Student: Which surface of the target, a plant Ptta/En/Spm transposase from Rosoideae, does this nanobody cover? Here are the sequences.

Target: MDSEEENHATEDDLPSDEKKGRGPTLMSDIIHGRSKGARMEVTYNKKGQPIGLGGKRLATFIGVMARTTIPITYETWPAVKNSLKEMIWSMVQKSFIVDPRSKKDVLSSAGRKWKSFKSTLTTKYILKYKDRRSLLKKKPEEYEFITQPEWEAFVKSRLTPEFLEIHEDHSRRRALNEYDHRMSRKGYANLEEELVSRFLV

Starting nanobody: QVQLVESGGGLVQAGGTLKLSCAASGSSFIVVWMAWYRQAPGKQRELVASINAGDRTNYADSVKGRFTISKDNAENTLYLRMNSLKPEDTAVYYCKAKAFRFGELESYWGQGTQVTVSS

Predicted structure:
């Protein structure tokens, strides 16, 4: 039977500044001569790594899905419910044309981006204000998807004496490593990785 | 090309109940987060409740215990059940969504639905 896909696919690629009435309305739905049917095709290099515009946008989407789907209160990536990981994969497949064999790499990327996000929250939004506790009550506005109970639990976990001591010791070792960069960086990296894995995963 | 259409607003007496709906329509989009906002005359628009793809919810303190946000993933429809309504809940209620379309994450707003709570 007929499998035509472009019956109503009209390209409307000129951005518009038109403003709508009472609520903000996004005026541009960007469809730049990419894959039909709204899924973006991902191309891969010989090592199986995503490349090009599709690869860049996939990486951005994985980061968004990791942050919006996985509660920051999980202690480690392995502890995250499999149903949440499957949701990330399902949503990637709905937005992108990906090689099905890339699932492990996609979820590994999600885990790394989720851990990086928790680290950013810790350093830039919590420890920076540790002596101004009233500023920590409200969750960061730019991360609308973090719930207030989730934020409160996360802040509490990052302000324990145990966490603060490990963080302070980690910062002291970075300062010493700057003086003596000829020392074994593998030794510091291995210890640092172990400490980070204990608290960020 | 993603459109959000709110419905279910109206006039109700204090203590009453309303259920708002917001249907997301369009082609080739994935909703990752949805929310209800409200704006009373002369005031800034404020977040009322939100729900993410993993079904985690958030509520403004002023509505906790009275309002319930939910969604129907199959219909891409967001709901807000509002119980024990107060005159202070009078506002235009707006649906907001963050959706991924053609590799980009964009925000969309509905046109709003009026809720009026009489004493």

Tutor: It covers a largely nonpolar helical patch around the target's Phe61, Val64 and Thr68, and a neighboring stretch from Glu144 to Glu150 that mixes acidic and aromatic side chains. Numbering is sequential along each chain, without an antibody scheme. All structures and outcomes here come from prediction, not from measured affinities.

Student: Each round is compared with the best design so far, the reference. What happens with N52L and E106I?

Tutor: The calculation has no real preference, so the reference stays. The binder's Asn52, in CDR2, hydrogen-bonds to the backbone of target Thr68. Leucine cannot do that, and packs against target Phe145 in a different pose, perhaps trading one benefit for another. CDR3 position 106 has no steady contact either way.

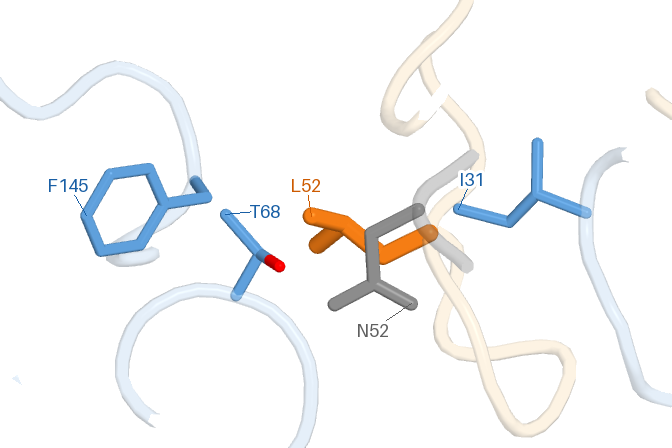
N52L near target Thr68 and Phe145, with the old binder laid onto the new pose, the old side chain gray, the new one orange and target residues blue. Each close-up shows one of several predicted models, with close polar atoms joined by dashes; a bond that most other predictions lack is treated as absent in the text.

Student: What about G103W, in CDR3?

Tutor: It is favored by the calculation and becomes the reference. Glycine only grazes target Arg57, whereas tryptophan lies against the target's Met40, Arg57 and Phe96. The pose shifts too: binder Asn52 now packs on target Phe145 and hydrogen-bonds to its backbone, and binder Arg56 packs on target Glu150. The gain could come from the ring or from that resettling.

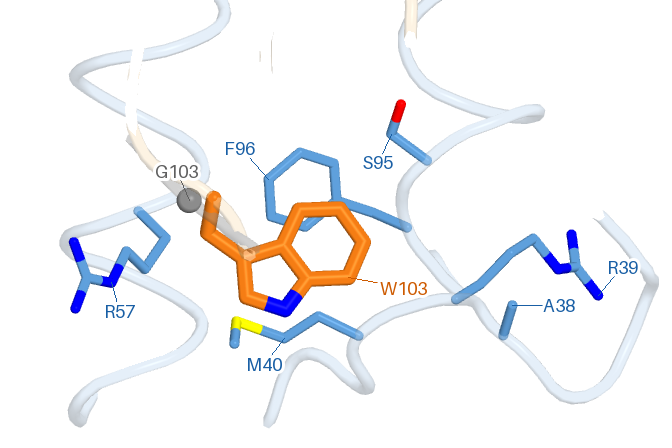
G103W near target Met40, Arg57 and Phe96, with the old binder laid onto the new pose.

Student: And N58D, in CDR2?

Tutor: By the model, this design is more likely to bind, and it is carried forward. Aspartate keeps asparagine's packing on target Thr147 and its hydrogen bond to the backbone of target Gln148. It also packs on Gln148 and forms a salt bridge with target Lys139. Adding a complementary charge in nearly the same shape is the likely benefit.

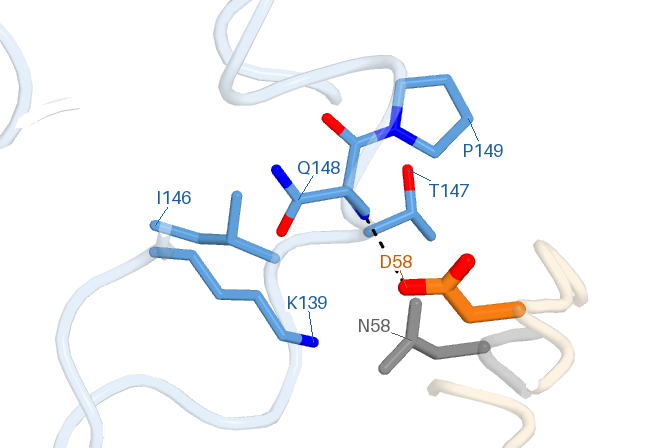
N58D with target Lys139, Thr147 and Gln148.

Student: How does W103F compare?

Tutor: It comes out about level in the calculation, so tryptophan stays. The smaller ring still rests on target Arg57 but leaves the target's Met40, Ser95 and Phe96. That suggests tryptophan's extra reach contributes little.

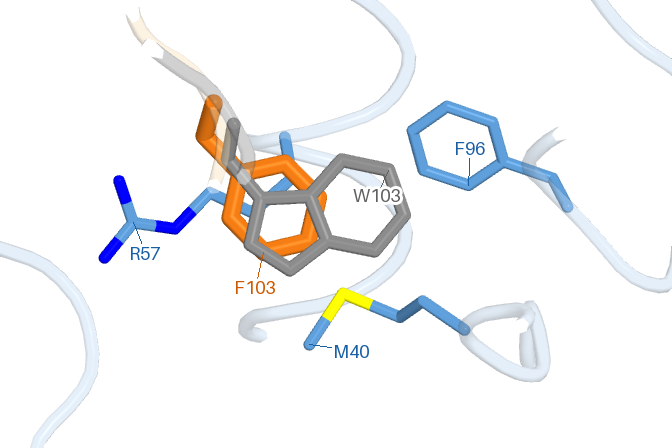
W103F near target Met40, Arg57 and Phe96, with the old binder laid onto the new pose.

Student: What does R56T do in CDR2?

Tutor: The calculation disfavors it. The binder's Arg56 hydrogen-bonds to the backbone of target Thr69, packs on target Pro71 and Glu150, and forms a salt bridge with that glutamate. Short, neutral threonine merely brushes this area, and binder Asn52 also loses its hold on target Phe145. Arginine's reach and charge probably help seat the whole loop.

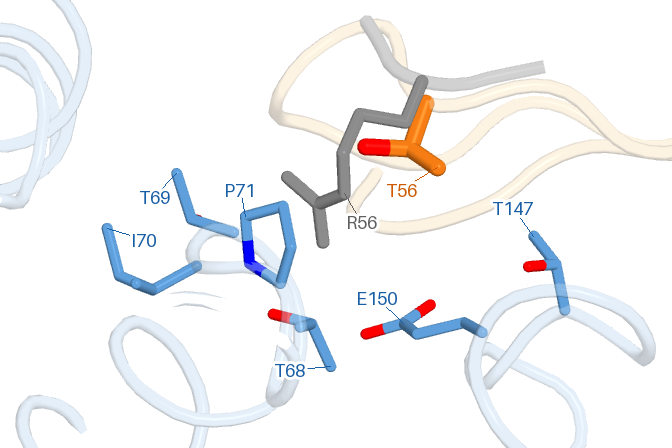
R56T with target Thr69, Pro71 and Glu150.

Student: And V32T together with R56M?

Tutor: The pair is less likely to bind, by the model. Methionine preserves the packing on target Pro71 and Glu150, but supplies neither the salt bridge nor the hydrogen bond. In CDR1, binder Val32 touches target Met65 and Thr68, while threonine keeps only Thr68. Length alone may be insufficient at position 56, though either mutation could be responsible.

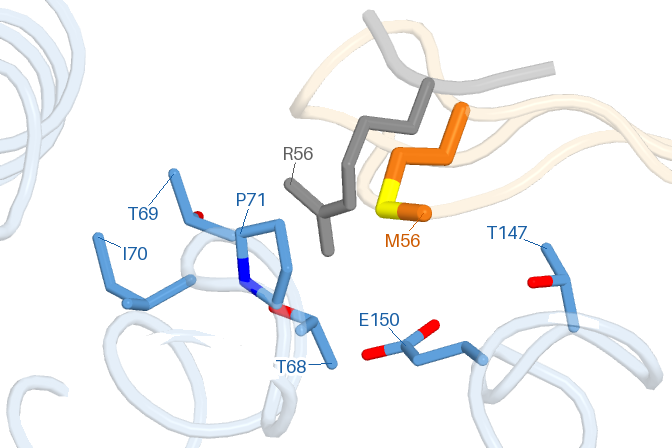
R56M with target Thr69, Pro71 and Glu150.

Student: What comes of V32I, N52Y and G54M?

Tutor: They are strongly disfavored by the calculation. Isoleucine keeps valine's partners. Tyrosine moves the hydrogen bond from the backbone of target Phe145 to that of Glu144, packing on Phe145 and Thr147, and methionine in CDR2 reaches target Leu84 and Met87. Despite the added packing, the binder takes a different pose, so the combined bulk may not fit the earlier arrangement.

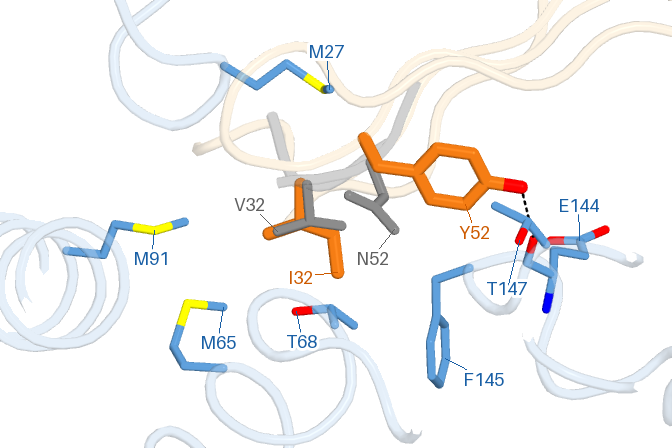
N52Y and V32I with target Met65, Thr68, Glu144, Phe145 and Thr147.

Student: How about N52D with T57V?

Tutor: The model makes this design much less likely to bind. Unlike asparagine, aspartate has no side-chain hydrogen to donate to a backbone carbonyl, and the bond to target Phe145 disappears. Binder Trp33 and Arg56 also lose their hydrogen bonds to the target backbone. Position 57 only skims target Thr147 either way, so I suspect the new negative charge near an acidic stretch, though it is not tested alone.

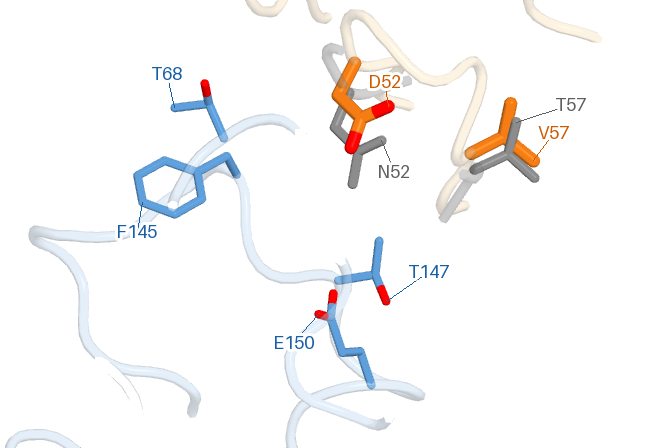
N52D and T57V with target Thr68, Phe145, Thr147 and Glu150.

Student: What about V32T paired with F100N?

Tutor: This pair is heavily disfavored by the calculation. Here threonine retains both of valine's partners, target Met65 and Thr68. In CDR3, binder Phe100 covers target Phe61 and Val64, while asparagine touches Phe61 and Met65. A small polar amide is plausibly a poor cover for that greasy helix face, but threonine may share the cost.

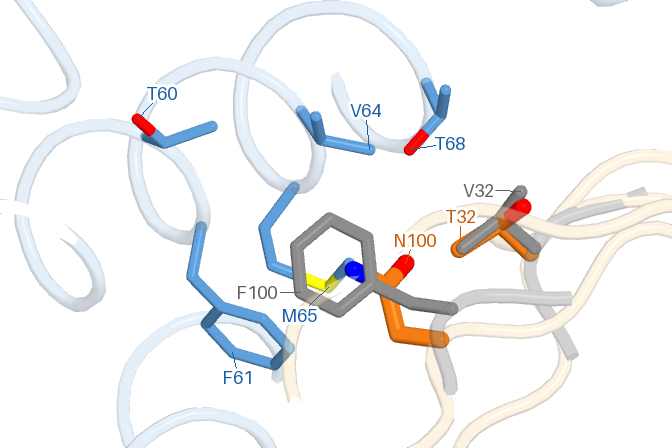
F100N and V32T with target Phe61, Val64, Met65 and Thr68.

Student: And F102V?

Tutor: The predicted chance of binding hardly moves, and the reference is unchanged. Binder Phe102, in CDR3, rests against target Arg34, while valine has no lasting partner. That contact seems dispensable.

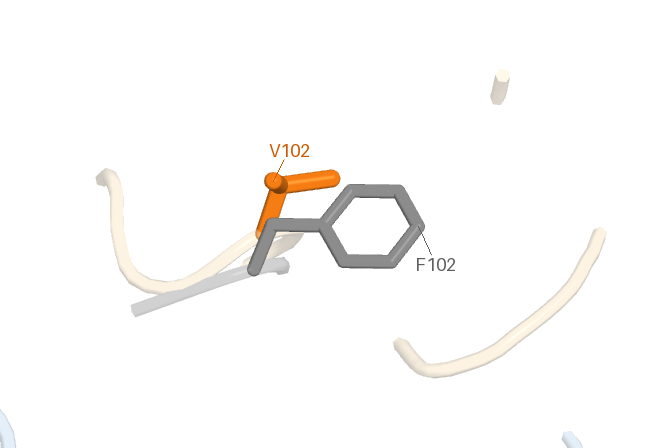
F102V, with the old binder laid onto the new pose and no target residue close enough to be drawn.

Student: What does L105R bring?

Tutor: It is disfavored by the calculation. The CDR3 leucine lightly touches target Val64, whereas arginine puts a positive charge near target Arg67. The pose shifts, and binder Lys96 loses its salt bridge with target Glu144. Repulsion between the arginines is a reasonable explanation.

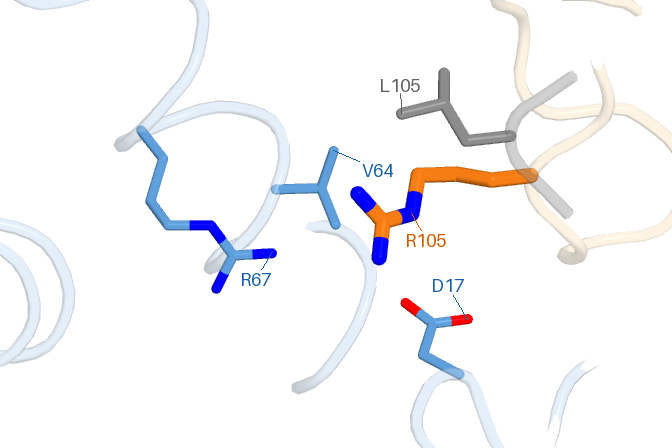
L105R with target Val64 and Arg67.

Student: How does D58W fare?

Tutor: By the model, binding becomes far less likely. Tryptophan still packs on target Thr147, but gives up the salt bridge to Lys139 and the hydrogen bond to Gln148. Binder Trp33 and Asn52 lose their backbone bonds to target Glu144 and Phe145 as well, so the large ring probably disturbs the fit along this entire loop.

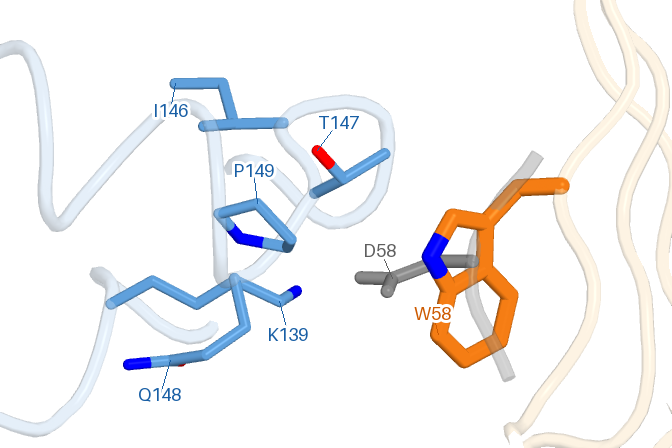
D58W with target Lys139, Thr147 and Gln148.

Student: What happens with F29D and W103N?

Tutor: The calculation favors them, and both enter the reference. CDR1 position 29 has no steady contact before or after. Asparagine gives up tryptophan's broad packing and only grazes target Arg57 and Thr60. As the pose shifts, binder Ile30 gains target Met65 and binder Phe100 gains target Thr60. The mutated residues' own contacts do not explain the gain, but a ring at 103 is evidently optional.

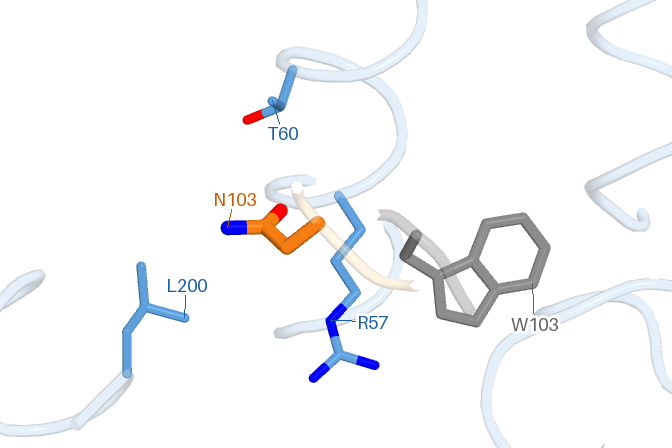
W103N near target Arg57 and Thr60, with the old binder laid onto the new pose.

Student: And W33F, A53I and K98L together?

Tutor: This design is more likely to bind, by the model, and takes over as the reference. In CDR1, phenylalanine keeps tryptophan's packing on target Glu144 and Phe145 without its backbone hydrogen bond. In CDR2, isoleucine rests on target Thr69, where alanine met Thr68. In CDR3, leucine drops lysine's salt bridge with target Glu144, while binder Asn103 settles onto target Arg57. A better nonpolar fit may outweigh the lost polar bonds, but no single mutation can take the credit.

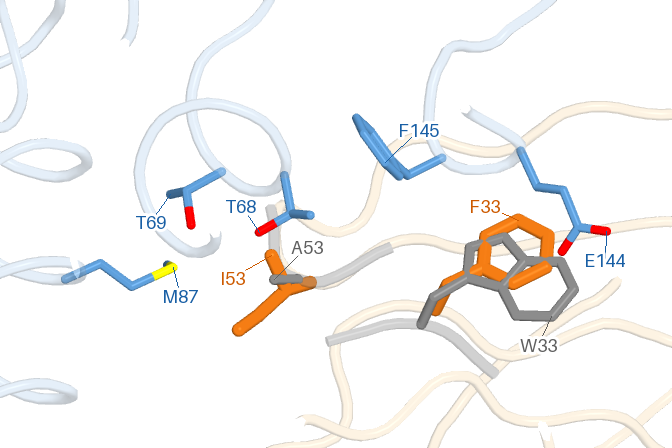
A53I and W33F with target Thr68, Thr69, Glu144 and Phe145.

Student: What about N52R, L98K and F102M?

Tutor: The calculation disfavors the combination. Arginine adds hydrogen bonds to the backbone of target Arg67 and Thr68 and a salt bridge with target Glu150. Lysine restores the bridge to target Glu144, and position 102 stays marginal. However, binder Arg56 stops packing on Glu150, and binder Asn103 slips from target Arg57. The binder's arginines may compete, although the contacts give no clear answer.

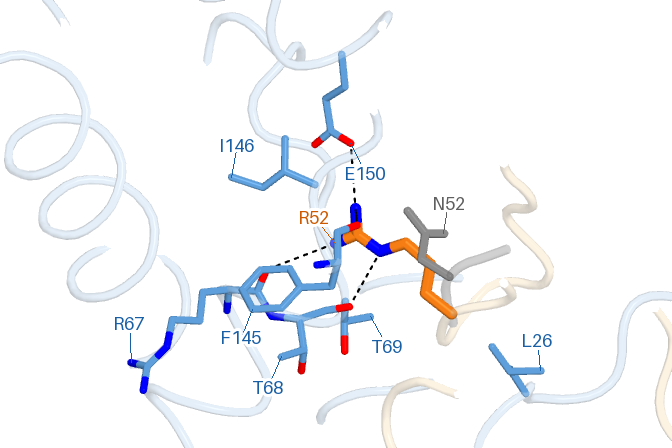
N52R with target Arg67, Thr68, Phe145 and Glu150.

Student: How do I30S, R56N and F100W do?

Tutor: They leave the design less likely to bind, by the model. Serine loses isoleucine's packing on target Phe61 and Met65. Asparagine loses arginine's links to target Thr69 and Glu150. Tryptophan covers the same target residues as phenylalanine, namely Thr60, Phe61 and Val64, which makes the two shortened side chains the likelier causes.

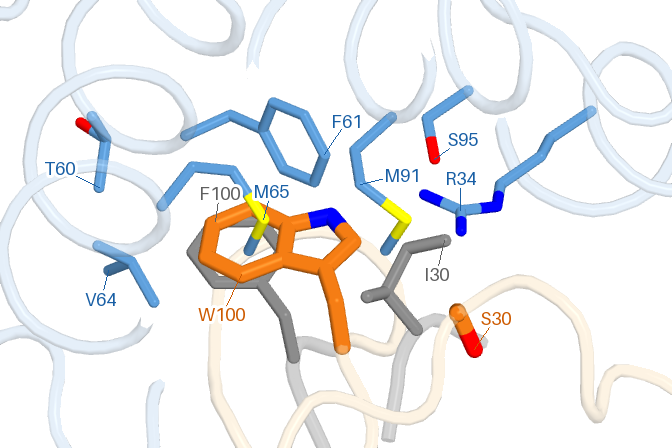
F100W and I30S with target Thr60, Phe61, Val64, Met65 and Met91.

Student: And D58G?

Tutor: It is disfavored by the calculation. Glycine barely meets target Thr147, and the links to target Lys139 and Gln148 vanish. Together with the asparagine and tryptophan results, this suggests the site suits a compact, negatively charged side chain.

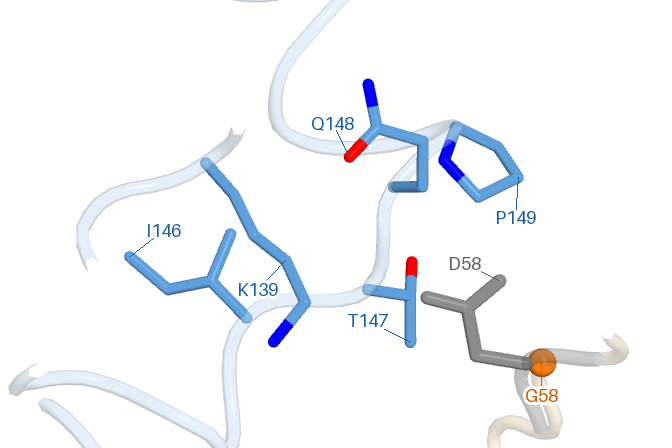
D58G with target Lys139, Thr147 and Gln148.

Student: Which design is best overall?

Tutor: The one carrying F29D, W33F, A53I, N58D, K98L and G103N. The calculation favors it by a wide margin over the start, and its predicted interface is confident.

Final nanobody: QVQLVESGGGLVQAGGTLKLSCAASGSSDIVVFMAWYRQAPGKQRELVASINIGDRTDYADSVKGRFTISKDNAENTLYLRMNSLKPEDTAVYYCKALAFRFNELESYWGQGTQVTVSS

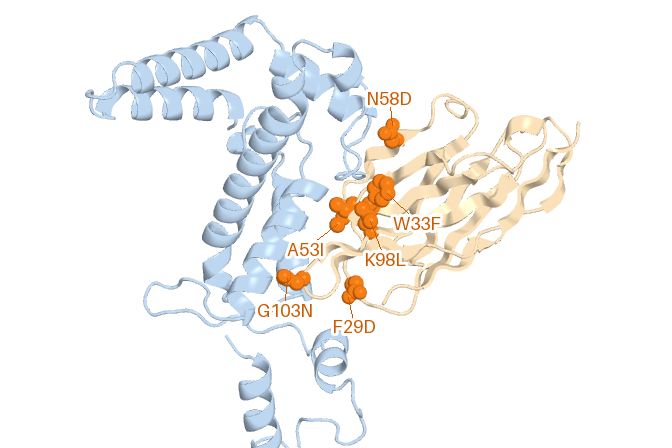
The final complex, with the target pale blue, the binder pale orange and side chains that differ from the start as orange spheres.

Student: So what does this target want from a binder?

Tutor: The predictions most clearly favor two charged anchors in CDR2: Asp58 against target Lys139 and Gln148, and Arg56 against target Thr69, Pro71 and Glu150. They also favor nonpolar cover for the target's helix from Thr60 to Thr69, supplied by the binder's Ile30, Val32, Ile53, Phe100 and Leu105, though most of that evidence comes from combined mutations.

At the target's Glu144 and Phe145, the preferred design has an aromatic ring at binder position 33, polar partners in Tyr37 and Lys96, and a small neutral hydrogen-bond donor in Asn52. Binder positions 102 and 103 appear more tolerant.

The predictions argue against removing either anchor, placing a positive charge at 105 beside target Arg67, and, less certainly, putting charge or a large ring at 52 or a small polar residue at 100. Extra contacts can fail to help, apparently when they unsettle the rest of the interface.